Q: How can a small helical protein bind a surface where greasy side chains lie among charges and exposed backbone, when every polar group it covers must give up water? The target is the UPF0250 protein Hneap_1265 from Chromatiales, and the binder has 63 residues.

Target sequence: MDEFLTDKELEIQKHNEEVKAEEAALERETLLEFPCQFPIKIMGPATDDFEAQIRALVTAQLGELPASVWKIRPSAKGNFVGMTLTFTATSKAQIDALYRAITAHPDVKMCL

Starting binder: SLKKLRKRRRRKVLKILKRKLKKMGSKKSLENFEKYEDELMQSEGIETTDDAMNKFADLISSQ

This is the structural model for those sequences.
Amino acid sequence: MDEFLTDKELEIQKHNEEVKAEEAALERETLLEFPCQFPIKIMGPATDDFEAQIRALVTAQLGELPASVWKIRPSAKGNFVGMTLTFTATSKAQIDALYRAITAHPDVKMCL
Amino acid sequence: SLKKLRKRRRRKVLKILKRKLKKMGSKKSLENFEKYEDELMQSEGIETTDDAMNKFADLISSQ
């Protein structure tokens, strides 16, 4: 009854399952129940001014947050920074307002 | 081949990321993604959306 996969077929299945898992996670994000922990990923220039400006935008929208909500990752060459905010979201409107404020910043390259 | 499988995975990952960008309504982020989409498609090591974002940051920094 059981079929055994070749090594190649097993690699294909593993890759497809990983993509399916990411797609399911994305679907859960778009059908959110509040309150929830919501991650936002922001990319822009690796300058103190950019980071300070993004932190200020988030503070204006959400109020003061512990420093632990942030994760900072510089790019390989150090010219750009990835800032990940994980916060307690209370509504889709709150998330949408935050995205609008962040993406309005002229130096933001990507916001996920 | 393993190369063909990894390219197919990479295409699926980039498609998932693009769908998220469209759904979240960030026109600026989607436009920037589309600008580099072909180069991301040629990039090795993209297995998750985090990988794609990190590679995107690296591609921009090489300009």

A: It has to match both shape and chemistry. All structures and binding effects discussed here are computed predictions, not measurements.

Q: The starting binder has no reliable pose, so its contacts are unknown. Does binding survive lysine in place of its Leu2 and isoleucine in place of Lys12 in helix 1, plus lysine in place of Asn32 in helix 2?

A: Predicted binding is about unchanged, so the start remains the current lead. Lys2 finds no lasting partner, Ile12 grazes target Glu22, and Lys32 rests on target Met110, apparently to little net effect.

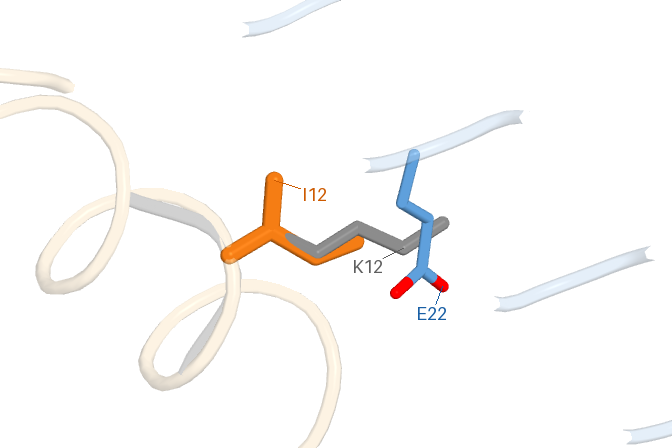
Isoleucine in place of Lys12 near target Glu22, with the old binder overlaid on the new pose, the old side chain gray, the new orange and target residues blue. These views use one predicted model apiece and draw its polar contacts as dashes; some don't hold up in repeat predictions, and the text doesn't count them.

Q: Would you expect arginine in place of Lys28, in helix 2 and also without known contacts, to help the binder engage?

A: Yes, it should help, and this mutant becomes the current lead. Arg28 hydrogen-bonds to the backbone of target Thr103, His105 and Val108 and lies against Pro106. The charge is the same, so the gain probably comes from arginine's broad guanidinium group, which can reach several carbonyls at once.

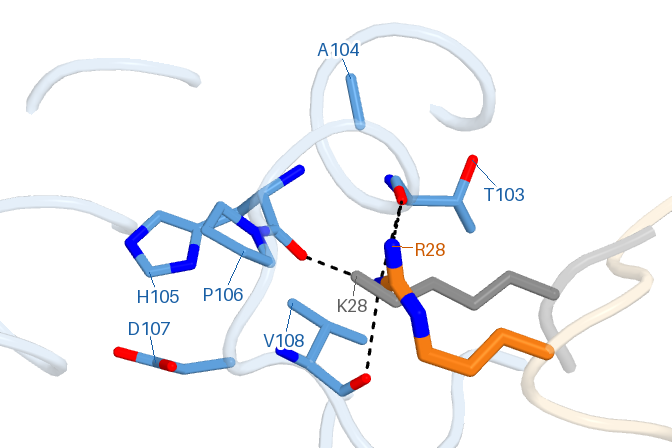
Arginine in place of Lys28, with target Thr103 through Val108.

Q: Binder Asp58, in helix 3, touches target Ala76 and hydrogen-bonds to its backbone. Hypothetically, would asparagine in its place make binding worse or better?

A: Far worse, by prediction, and the mutant has no dependable pose. Asparagine has a similar shape, which suggests that the carboxylate's charge or its strength as a hydrogen-bond acceptor matters.

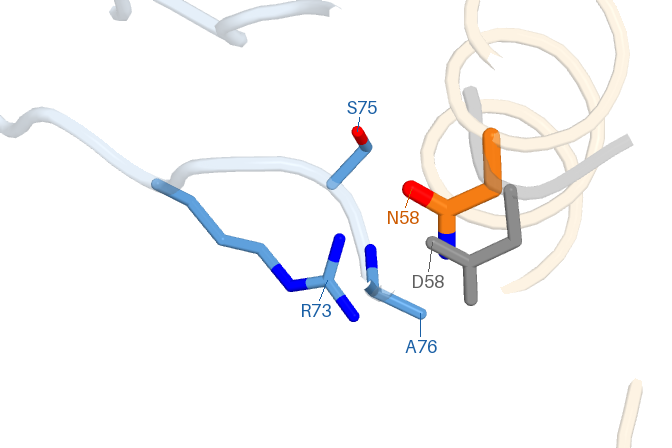
Asparagine in place of Asp58, overlaid on the earlier design's pose near target Arg73, Ser75 and Ala76.

Q: Binder Leu21, in helix 1, sits against target Met110 and Leu112. Explain briefly how phenylalanine in its place changes binding.

A: It erodes predicted binding and leaves the binder's placement uncertain. The rigid ring may fit poorly in a space that suits leucine.

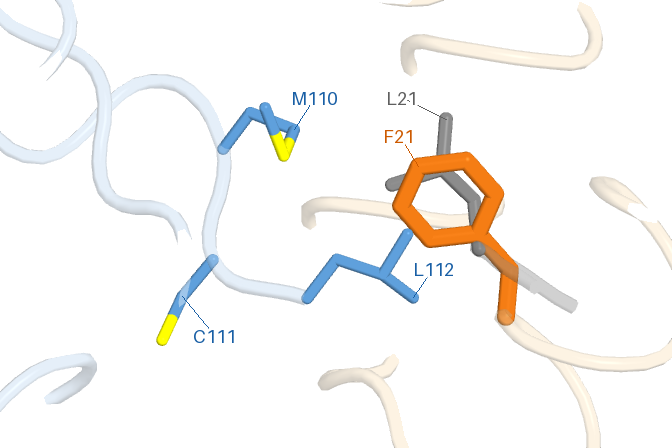
Phenylalanine in place of Leu21, with target Met110, Cys111 and Leu112.

Q: Binder Asn54, in helix 3, leans on target Arg73. Would the mutant with serine in its place be a stronger or weaker candidate?

A: Weaker, the predictions suggest, and no clear pose emerges. Serine may be too short to keep that contact.

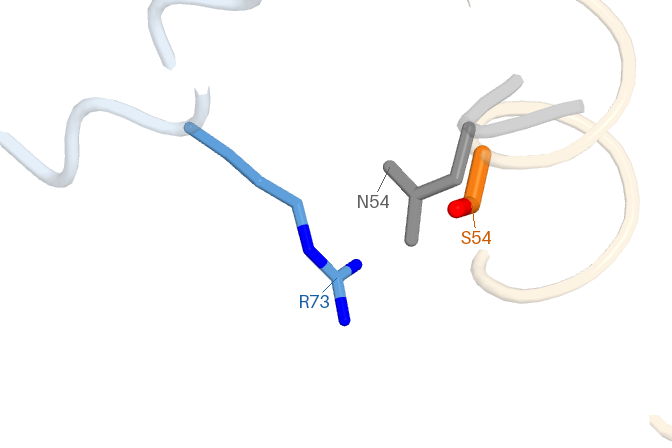
Serine in place of Asn54, beside target Arg73.

Q: Binder Asp50, in helix 3, forms a salt bridge with target Lys41. Does binding survive tyrosine in its place intact?

A: No, it is predicted to weaken sharply, with no trustworthy pose. A bulky, neutral ring cannot supply the salt bridge, which is the likely cost.

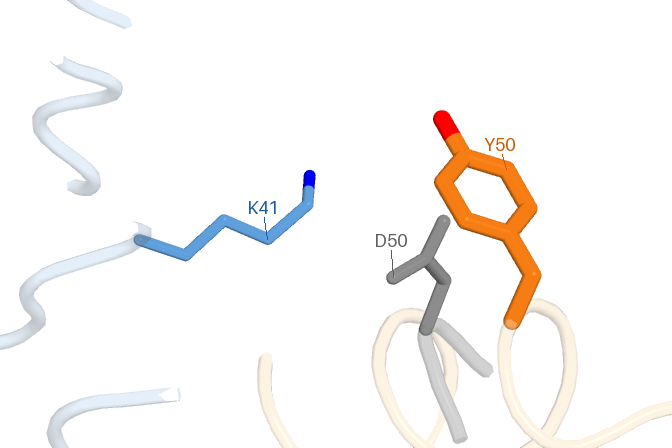
Tyrosine in place of Asp50, beside target Lys41.

Q: Binder Ser61, in helix 3, hydrogen-bonds to target Ser75 and, through its own backbone, Asn79, and touches Phe80. Would you expect glutamine in its place to help, together with phenylalanine in place of Leu21 and asparagine in place of Asp50?

A: No, the combination should greatly hinder engagement, and the binder cannot be placed reliably. Phe21 is unfavorable alone and Asn50 removes the charge facing target Lys41, so glutamine's share is unknown.

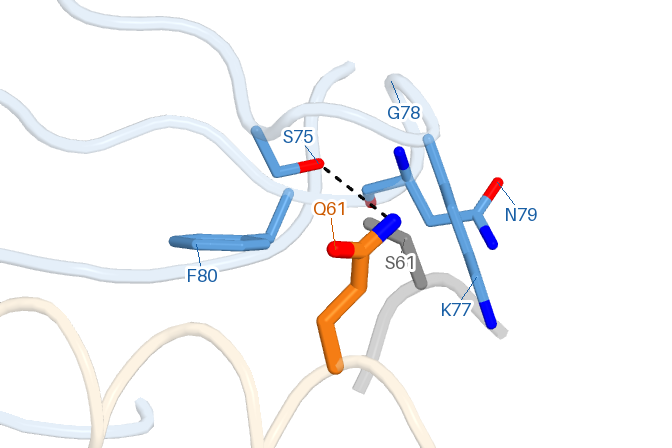
Glutamine in place of Ser61, with target Ser75 and Lys77 through Phe80.

Q: Hypothetically, would aspartate in place of Ser61 alone, facing that same target loop, make binding worse or better?

A: Far better in the predictions, and it joins Arg28 in the current lead. Asp61 hydrogen-bonds to target Ser75 and Asn79 and to the backbone of Lys77, Gly78 and Asn79, while touching Phe80. The loop probably cradles the carboxylate with its backbone NH groups. Elsewhere, target Arg73 gains a salt bridge with binder Asp58 and a hydrogen bond with the backbone of binder Asn54, though binder Ile60 leaves target Lys109.

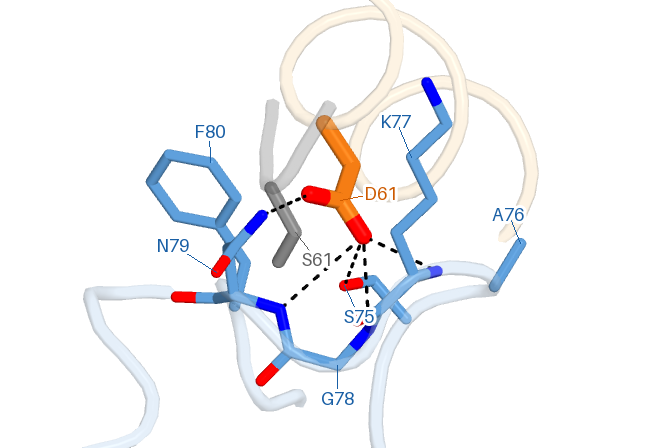
Aspartate in place of Ser61, with target Ser75 through Phe80.

Q: With those contacts established, explain how binding changes with lysine in place of Arg28, aspartate in place of Asn54 and serine in place of Asp61.

A: Together they severely erode predicted binding. Lys28 loses target Val108 and Pro106, and Ser61 touches the loop without hydrogen bonds. Asp54 gains a salt bridge to target Arg73, but binder Asp58 loses its own. Undoing the earlier gains plausibly explains the drop, and the effect of Asp54 is not isolated.

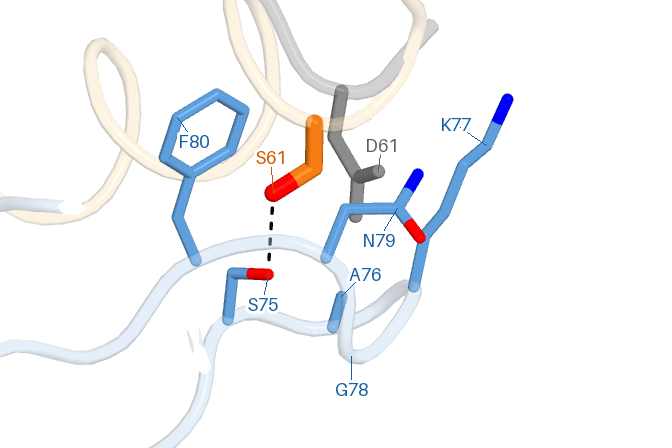
Serine in place of Asp61, with target Ser75 through Phe80.

Q: Binder Ala57, in helix 3, rests on target Met43. Would arginine in its place make a stronger or weaker candidate?

A: Much weaker, as modelled. Arg57 reaches target Met43, Arg73, Ser75 and Val81, but brings its positive charge close to Arg73, which loses its hydrogen bond and salt bridge with binder Asn54 and Asp58. Crowding and repulsion probably both contribute.

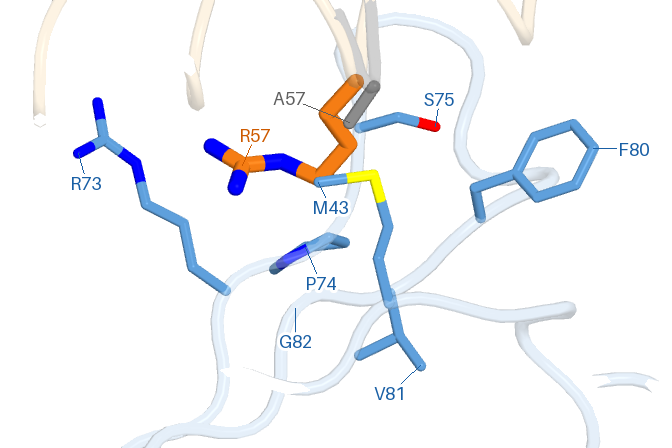
Arginine in place of Ala57, with target Met43, Arg73, Ser75 and Val81.

Q: Binder Thr48, in a loop, only brushes target Glu22. Does binding survive phenylalanine in its place intact?

A: No, it is expected to weaken. Phe48 merely skims target Glu18 and Glu22, and such faint contacts do not explain the loss.

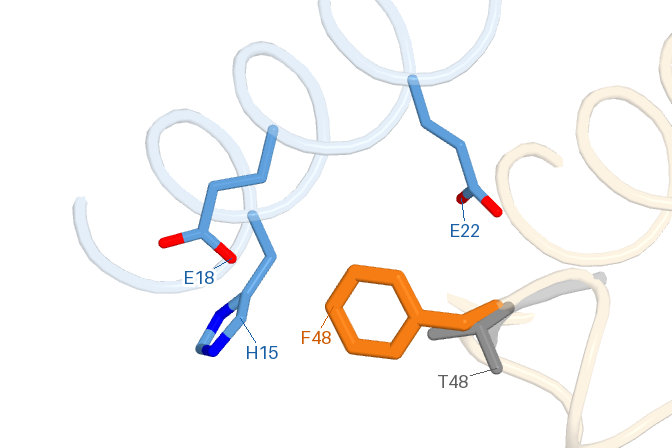
Phenylalanine in place of Thr48, with target His15, Glu18 and Glu22.

Q: Binder Met24, in helix 1, lies against target Tyr99. Would you expect isoleucine in its place to help?

A: Yes, it should help, and the current lead takes it on. Ile24 keeps target Tyr99 and adds Leu112, so its branched shape may fill this hydrophobic patch more snugly.

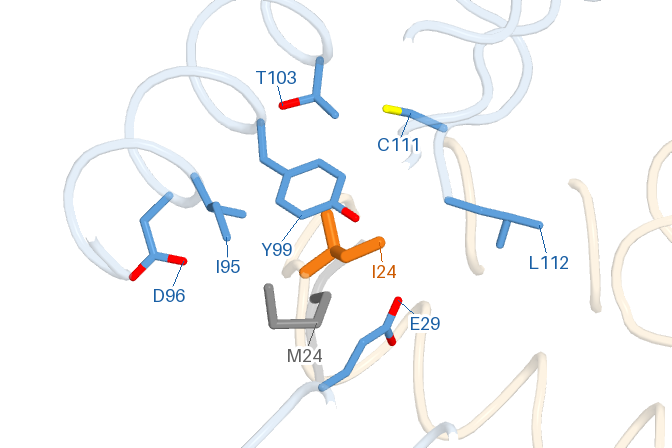
Isoleucine in place of Met24, with target Tyr99, Thr103 and Leu112.

Q: Binder Leu5, in helix 1, touches target Ile12. Hypothetically, would lysine in its place make binding worse or better?

A: Neither, by prediction, so the current lead keeps leucine. Lys5 makes no persistent contact, suggesting that this outlying interaction contributes little.

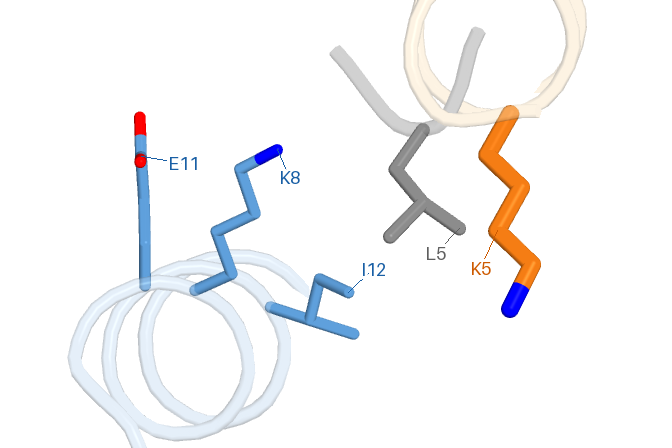
Lysine in place of Leu5, with target Lys8, Glu11 and Ile12.

Q: In helix 1, binder Ile16 meets target Glu22, Glu23 and Leu26, and binder Leu17 meets target Leu112. In helix 3, binder Phe56 covers target Met43 and Met110. Explain the effect of phenylalanine in place of Ile16 with isoleucine in place of both Leu17 and Phe56.

A: The set boosts predicted binding and enters the current lead. Phe16 rests on target Leu26, while Ile17 and Ile56 keep their predecessors' partners. Binder Thr49 gains a hydrogen bond to target Lys41, although binder Lys20, Leu21 and Arg28 lose their links to target Leu26, Met110 and Thr103, respectively. The hydrophobic face may settle better overall, but no single substitution can take the credit.

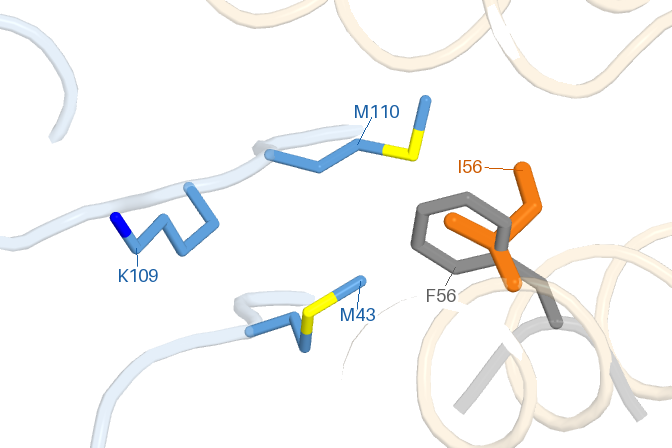
Isoleucine in place of Phe56, with target Met43, Lys109 and Met110.

Q: Would phenylalanine in place of Ala57, which still sits on target Met43, make a stronger or weaker candidate?

A: Weaker, it seems from the predictions. Phe57 touches target Met43 and Gly82, but binder Ile56 loses Met43, and the hydrogen bonds from binder Thr49 and Asn54 disappear. Even uncharged bulk appears to displace helix 3.

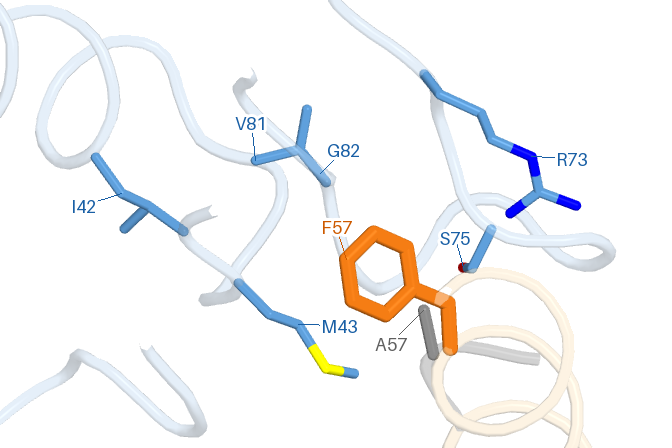
Phenylalanine in place of Ala57, with target Met43, Arg73 and Gly82.

Q: Binder Val13, in helix 1, grazes target Leu26, while Ala57 meets target Met43 and Asp61 grips the target loop. Does binding survive lysine in place of Val13, methionine in place of Ala57 and histidine in place of Asp61 intact?

A: No, computed binding weakens. Lys13 forms a salt bridge with target Glu22, and Met57 spreads over target Met43, Ser75 and Phe80 through Gly82, but His61 hydrogen-bonds only to target Asn79. Losing the carboxylate and crowding position 57 are plausible causes that this mutant cannot separate.

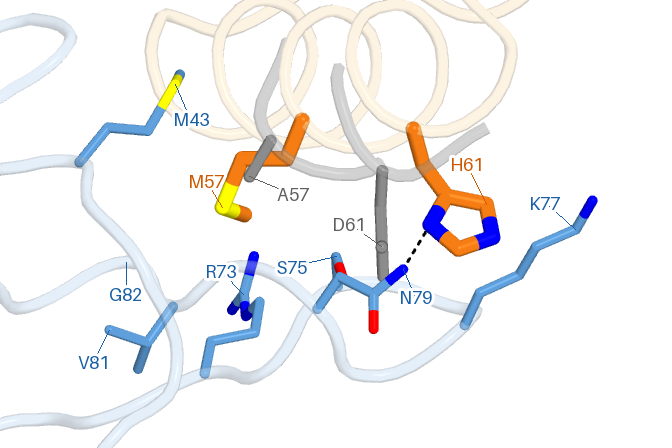
Histidine in place of Asp61 and methionine in place of Ala57, with target Met43, Ser75, Lys77 and Asn79.

Q: Which design comes out best overall?

A: The one carrying Phe16, Ile17, Ile24, Arg28, Ile56 and Asp61. It is predicted to bind far better than the start, with a confidently modelled interface.

Final binder: SLKKLRKRRRRKVLKFIKRKLKKIGSKRSLENFEKYEDELMQSEGIETTDDAMNKIADLIDSQ

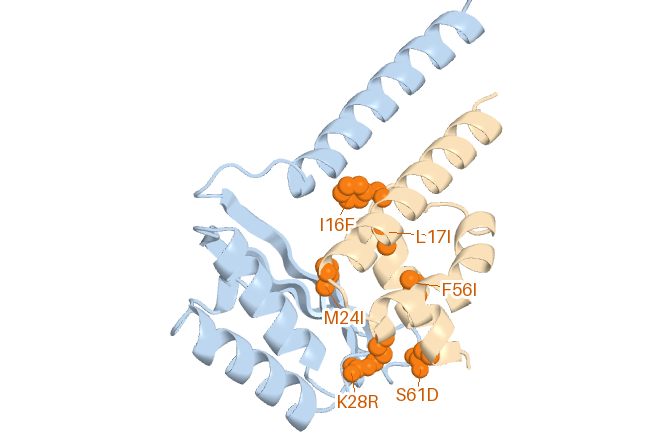
The whole final complex, with the target pale blue, the binder pale orange and side chains that differ from the start as orange spheres.

Q: What does this target want from a binder?

A: The predictions favor a hydrophobic center flanked by specific polar anchors. On the binder, those anchors are aspartate at 61 for the target loop from Ser75 to Asn79, arginine at 28 for the target backbone around His105 and Val108, and aspartates at 50 and 58 for target Lys41 and Arg73. Asparagine is preferred to serine at 54.

Between them, the favored side chains are medium-sized and nonpolar: binder Leu21 and Ile24, alongside Ile17, Met53, Ile56 and Ile60, whose individual contributions are untested. Together they cover target Met43, Phe80, Tyr99, Met110 and Leu112, and binder position 57 does best as a small alanine. The predictions argue against removing the anchoring carboxylates, putting phenylalanine at 21 or 48, and adding bulk at 57, especially with a positive charge beside target Arg73.